A minibinder for the bacterial regulatory protein RecX

A phenylalanine on a helix of RecX, a bacterial regulator of RecA, lay among the nonpolar side chains of an otherwise arginine-rich site. No experiments were involved: all structures and binding outcomes here were computational predictions.

Target sequence: MAKRAVTADEARVRLETLCARSEQCRSEVRRKLVTWGISAAEREAIVERLIERRFVDDERYARAYVRDKFIFSRWGRRKIALGLASKRIPRDVADEALRDEIDEEDYLVALRSLLRAKARGMERPVGRDDRMRLFRFGVQRGFEPGLVGDALRTVDCDDDDDE

Starting binder, 73 residues: MSDLEREFKEMLIRLREEYLVKYRKAVKQYQEVYADKMAGGASIPIDDRLDELRDQIAENYVKAQDLLKELEK

Folding the sequences together gives this model.
């Protein structure tokens, strides 16, 4: 018996079920529809309907993404922004989510905590080569270079968590 | 310029060069894989590799540009 293709109605129901369990963005939904062999015209109609029915909302997605990556992945804003861009979230939506979902004081505390944890095995006071390693690490995690530089000025000053 | 400001600028320059090296390497790899695709035909593993390299190119470029912006302050 020949294997049947996924119909547009089956694809829509699958996507509604998936969206009920976890946030999906427009680009993720489109990618699944391509994988299932749905035509370009039908894909766009399905996506439009999912948006109208509020199953898909890129703003809601972006806010959840920002919270998840900041809290659990311990990413800085620059890395989170790149992740949202790769998901084709509009720049203004991503910027608003980053601004709204991350408190600036919490952000600086998270950065300092991350650098101090990385520095745990380093000799004190932290030498020039180890400061470069910490700087590279902080920027790699997506924190702004100026803020990482500022945080490094105090890496030796506090032995205790001041969160 | 203070010693601390000079060290910070040196770190910015050095790290920016590290990202530029990674960027150039990813561009070169992308071109090689793309040429292989055109010579040997498309496949899902080849397309996945191109997507990974495109992400690496963008990430390393953006990081290099962030460091440059800080240097220009």
């Amino acid at each position: 018996m020949a294997k049947r293709a996924v119909t547009a109605d089956e694809a829509r129901v699958r996507l509604e079920t998936l969206c009920a369990r976890s946030e999906q963005c427009r680009s993720e939904v489109r990618r699944k529809l391509v994988t299932w062999g749905i035509s370009a015209a039908e894909r766009e109609a399905i996506v439009e309907r999912l948006i109208e029915r509020r199953f898909v909302d890129d703003e809601r997605y972006a806010r959840a993404y920002v919270r998840d990556k900041f809290i659990f992945s311990r990413w800085g804003r620059r890395k989170i922004a790149l992740g949202l861009a790769s998901k084709r979230i509009p720049r203004d939506v991503a910027d608003e989510a980053l601004r709204d979902e991350i408190d600036e004081e919490d952000y600086l505390v998270a950065l300092r905590s991350l650098l101090r944890a990385k520095a745990r095995g380093m000799e004190r006071p932290v030498g020039r080569d180890d400061r470069m390693r910490l700087f590279r690490f902080g920027v790699q995690r997506g924190f702004e270079p100026g803020l990482v530089g500022d945080a490094l000025r105090t890496v030796d000053c506090d032995d205790d968590d001041d969160e | 310029m203070s010693d601390l400001e000079r060290e910070f600028k040196e770190m910015l320059i050095r790290l920016r060069e590290e990202y530029l090296v990674k960027y150039r390497k990813a561009v070169k790899q992308y071109q090689e894989v793309y040429a292989d695709k055109m010579a040997g035909g498309a496949s899902i593993p080849i397309d996945d590799r191109l997507d990974e390299l495109r992400d690496q190119i963008a990430e390393n470029y953006v990081k290099a540009q962030d460091l440059l912006k800080e240097l220009e302050k």

The binder's first helix lay against target M132, F135 and V139, while its second reached target R78, L82 and P145. Each candidate made one change to the running best, initially this starting design.

Modeling suggested that, upon M11->L, the binder lost much of its affinity. The first-helix methionine had rested on target M132 and F135, and with leucine no reliable complex emerged. A shorter, branched side chain may have fitted that surface poorly.

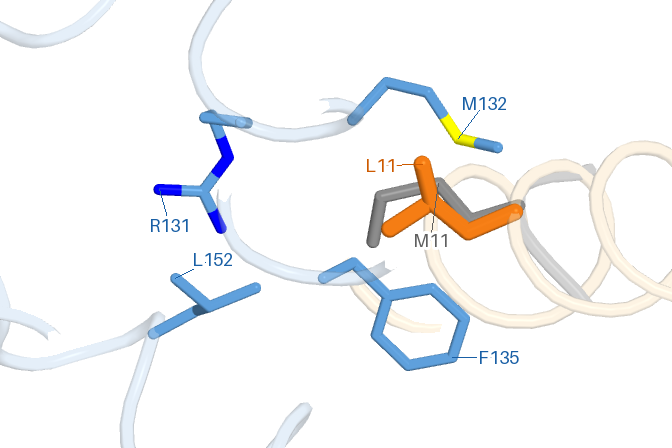
M11->L, with the old side chain gray, the new one orange, and target R131, M132, F135 and L152 blue. These views use one predicted model apiece and draw its polar contacts as dashes; the description keeps to bonds found in a majority of the models.

With E70->D in the second helix, affinity was expected to fall. Glutamate had lain against target P145 and G146. The shorter aspartate kept P145 and formed a salt bridge with target R78, but binder D66 lost its own bridge to that arginine, and binder L67 left target F135.

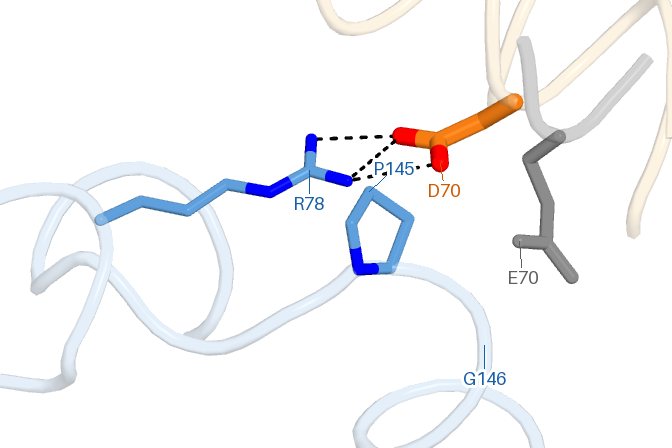
E70->D beside target R78, P145 and G146.

E70->R was predicted to come out far behind the running best. The binder could no longer be placed with confidence, perhaps because a positive side chain was unwelcome by target P145 and G146, at the start of a helix.

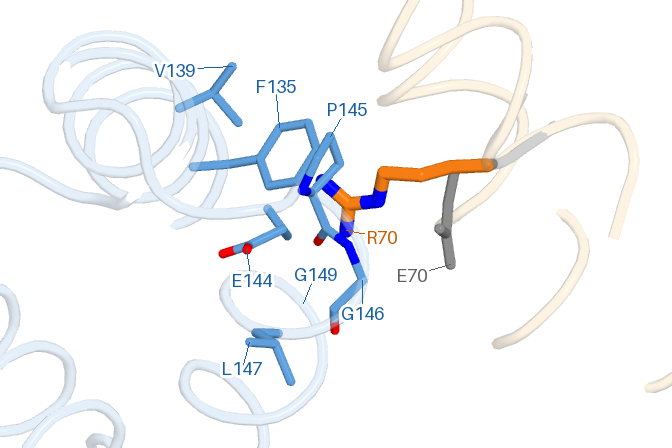
E70->R, overlaid on the earlier pose, near target E144, P145 and G146.

Carrying E70->L, the binder formed a much weaker modeled interaction than the running best. No dependable pose was found, suggesting that nonpolar bulk could not replace glutamate against target P145 and G146.

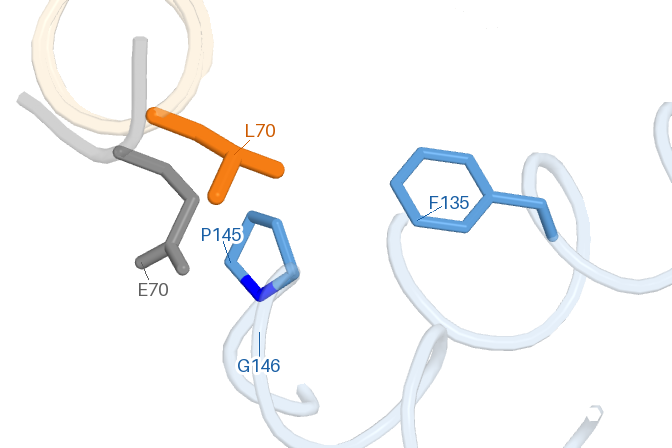
E70->L with target F135, P145 and G146.

Predicted binding, given L4->Q, dropped sharply. This first-helix leucine had only grazed target R153, yet glutamine left the binder's placement uncertain. So slight a contact did not explain the loss.

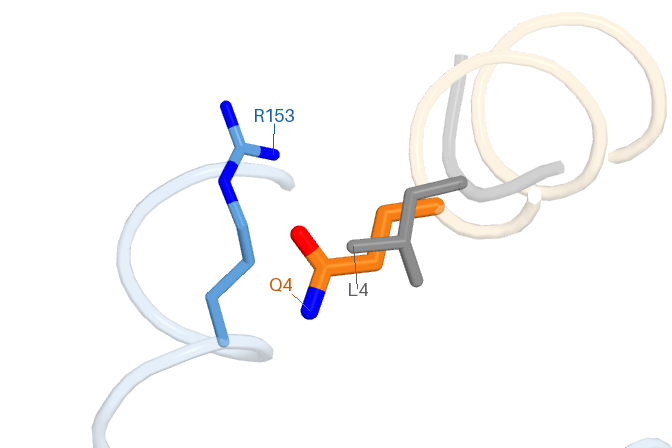
L4->Q beside target R153.

The likely effect of E18->L was much weaker computed binding. Leucine could not keep the first-helix glutamate's salt bridge with target R136, and no convincing complex formed. That charge pair probably helped position the helix.

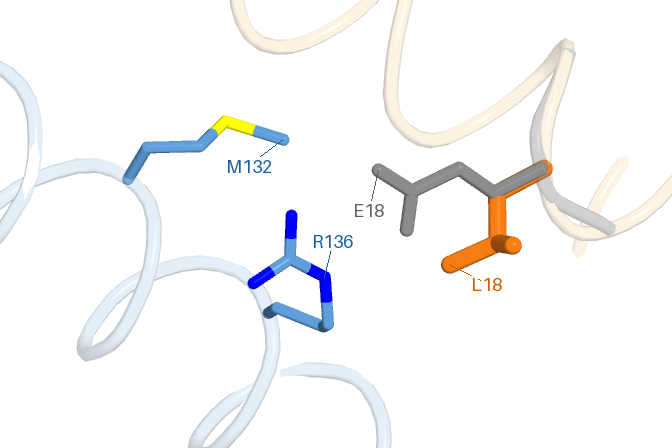
E18->L, overlaid on the earlier pose, with target M132 and R136.

Modeling suggested that, upon R14->E, the binder gained a great deal of affinity. Both side chains touched target M132 from the first helix, but arginine had also put a positive charge near target R136. Relieving that repulsion was the probable benefit, and binder D66 also gained contact with target P145. This candidate became the running best.

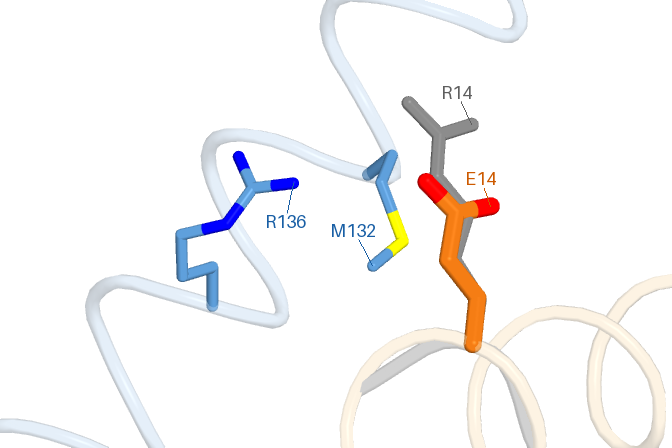
R14->E beside target M132 and R136.

With E59->K, affinity was expected to fall steeply. In the running best, this second-helix glutamate paired with target K79 and leaned on target L82. Lysine lost the salt bridge and scarcely reached L82, plausibly because like charges kept it away.

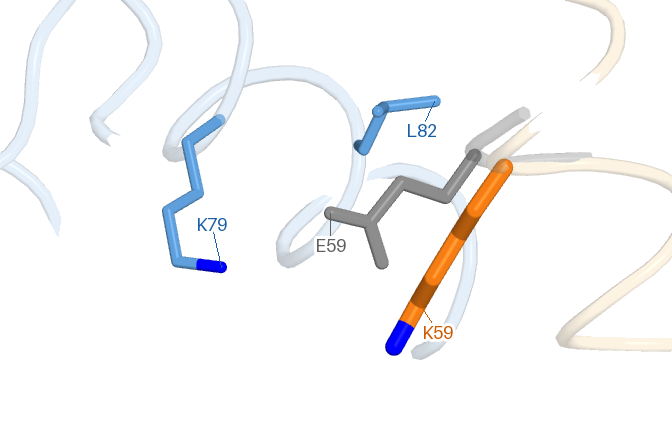
E59->K with target K79 and L82.

L4->W was predicted to come out ahead of the running best. Leucine had made no lasting contact, whereas tryptophan reached target G149, L152 and R153, its broad ring apparently covering surface that smaller side chains missed. Binder K63 also settled against target Q140. The change was carried forward alongside E14.

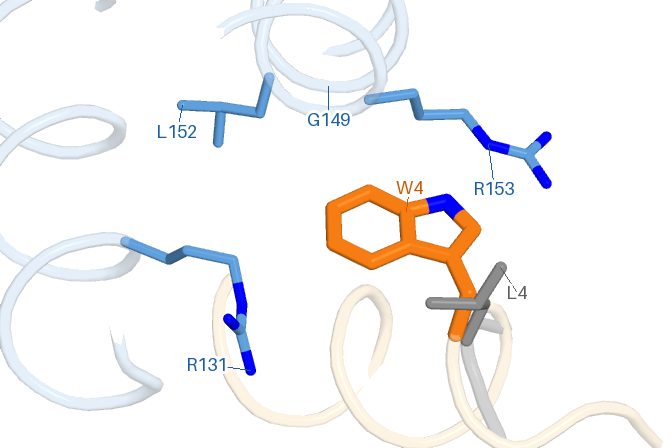
L4->W among target R131, G149, L152 and R153.

Carrying F8->T, the binder formed a far weaker modeled interaction than the running best. The first-helix ring had sat against target F135 and G149, while threonine kept no consistent contact. The small polar replacement presumably left a gap in the nonpolar core of the interface.

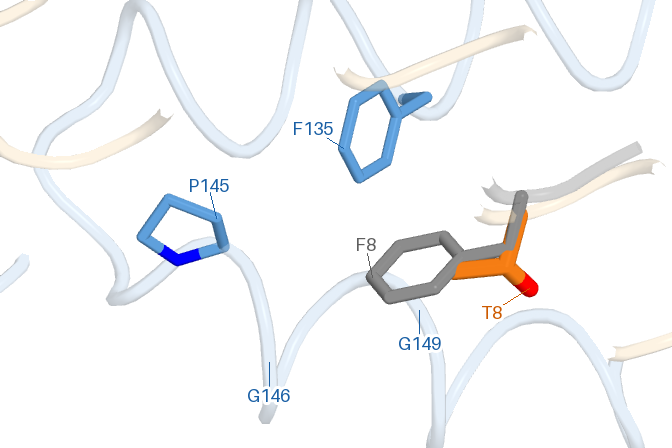
F8->T with target F135, P145, G146 and G149.

Computed binding, given L15->Y, dropped heavily. Leucine had spanned target M132, F135, R136 and V139 from the first helix. Tyrosine added a hydrogen bond to the R136 backbone but lost M132, and binder Y19 came off target V139. The ring may have been too large for the space.

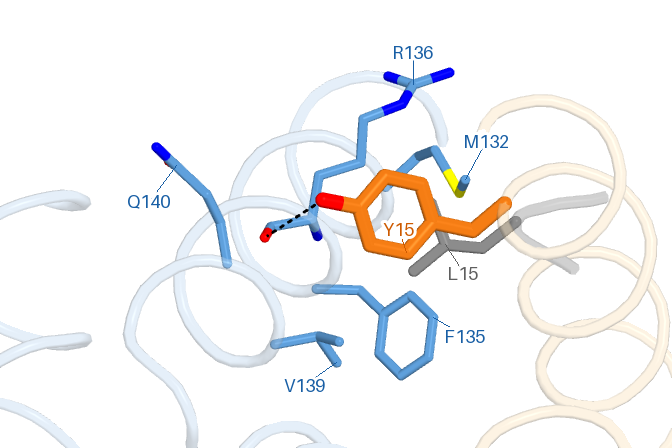
L15->Y among target M132, F135, R136, V139 and Q140.

The predicted effect of K63->L was neither stronger nor weaker binding. The second-helix lysine had touched target Q140 and hydrogen-bonded to the backbone of target V139, which leucine merely brushed. A new salt bridge between binder E14 and target R136 may have compensated. The running best kept lysine.

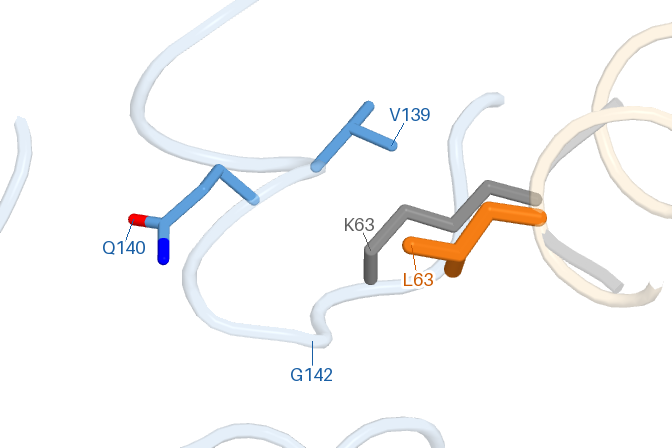
K63->L near target V139, Q140 and G142.

Modeling suggested that, upon E70->D, now combined with W4 and E14, the binder lost much of its affinity. Aspartate again gave up target G146 and paired with target R78. Binder F8 and L12 gained contacts, but binder Y19 and E59 lost their packing against target V139 and L82, respectively, hinting at an unfavorable shift across the interface.

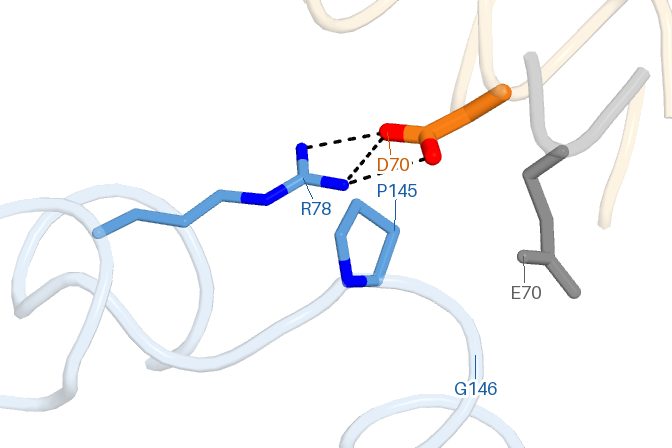
E70->D with target R78, P145 and G146.

With L15->E, affinity was expected to fall a long way. No trustworthy pose remained, probably because a charge was costly to bury where leucine had met target M132, F135 and V139, even with target R136 nearby.

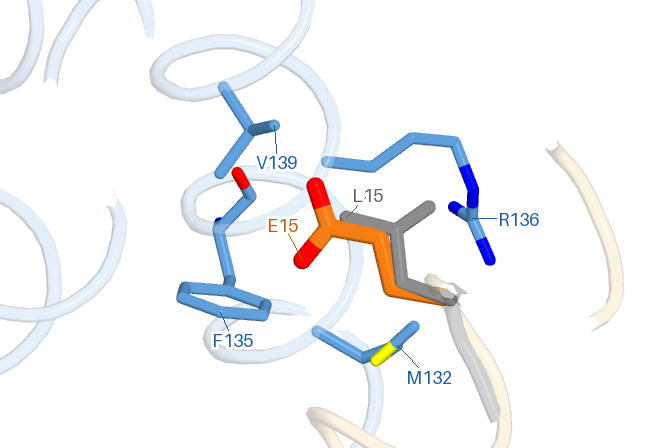
L15->E, overlaid on the earlier pose, among target M132, F135, R136 and V139.

D66->T was predicted to come out far behind the running best. Threonine still touched target P145 from the second helix, but offered target R78 a hydrogen bond and packing in place of a salt bridge. Binder Y19 and V62 also lost contacts. A neutral partner seemed insufficient for this arginine.

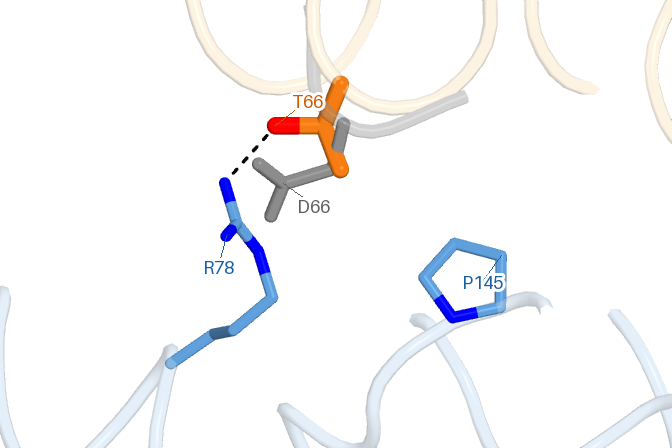
D66->T beside target R78 and P145.

Carrying D48->Y, the binder formed a modeled interaction that roughly matched that of the running best. This second-helix position traded a salt bridge with target R31 for packing against it and a hydrogen bond to target T35. The exchange appeared even, and it was not kept.

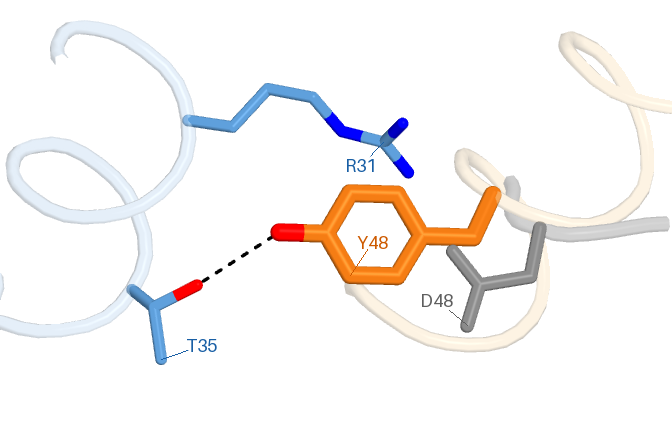
D48->Y with target R31 and T35.

Predicted binding, given E70->Y, dropped greatly. Tyrosine held target P145 but not G146, and binder Y19 and E59 lost packing contacts. Taken with the other substitutions here, this suggested that both glutamate's length and its charge mattered.

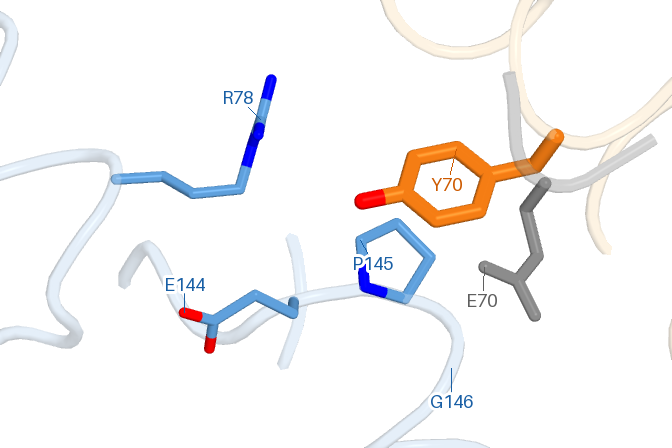
E70->Y near target R78, E144, P145 and G146.

The expected effect of A58I, written here as A58->I, was essentially unchanged binding. Alanine and isoleucine both just skimmed target L82 from the second helix, so the extra bulk seemed to add nothing. Alanine stayed.

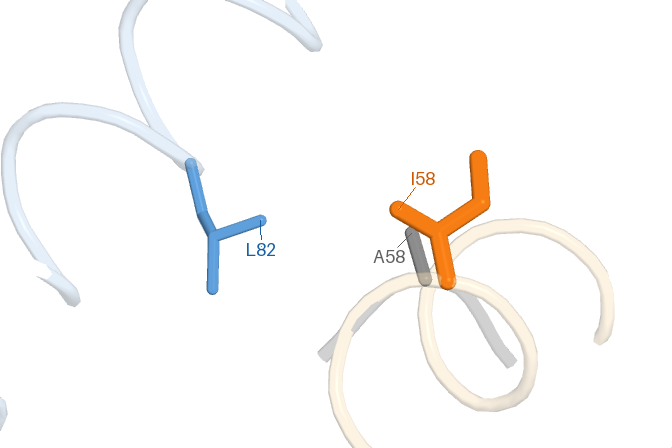
A58->I beside target L82.

The best design overall carried R14->E and L4->W, and was predicted to bind far better than the start.

Its sequence: MSDWEREFKEMLIELREEYLVKYRKAVKQYQEVYADKMAGGASIPIDDRLDELRDQIAENYVKAQDLLKELEK

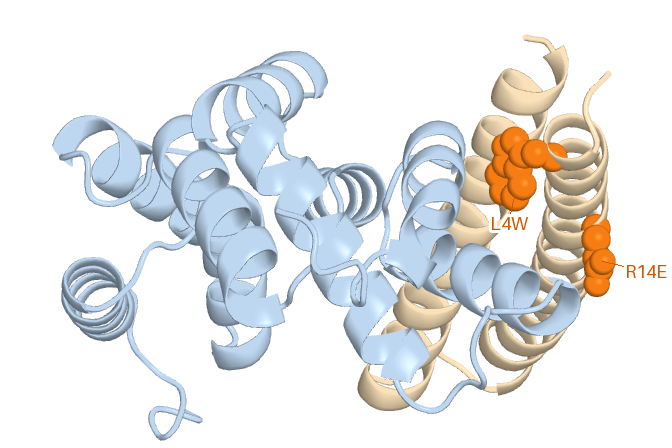
The whole final complex, with the target pale blue, the binder pale orange, and the changed binder side chains W4 and E14 as orange spheres.

The predictions favored a closely fitted nonpolar face on the binder's first helix: an aromatic F8, a flexible M11 and a medium-sized L15 around target F135, extended by a large W4 toward target L152. Shape appeared to count, since even leucine at position 11 or tyrosine at 15 fared badly, as did polar replacements at 4, 8 and 15.

Around that face, the predictions favored acidic binder residues: E18 for target R136, E59 for target K79 and D66 for target R78, with glutamate rather than arginine at 14. At binder position 70, against target P145 and G146, glutamate beat every alternative tried, including aspartate. Binder positions 48, 58 and 63 each tolerated the one substitution tested, without gain. The things to avoid, by these models, were positive charges facing the target's basic residues, loss of the acids at 18, 59, 66 or 70, and shrinking, crowding or charging the nonpolar center.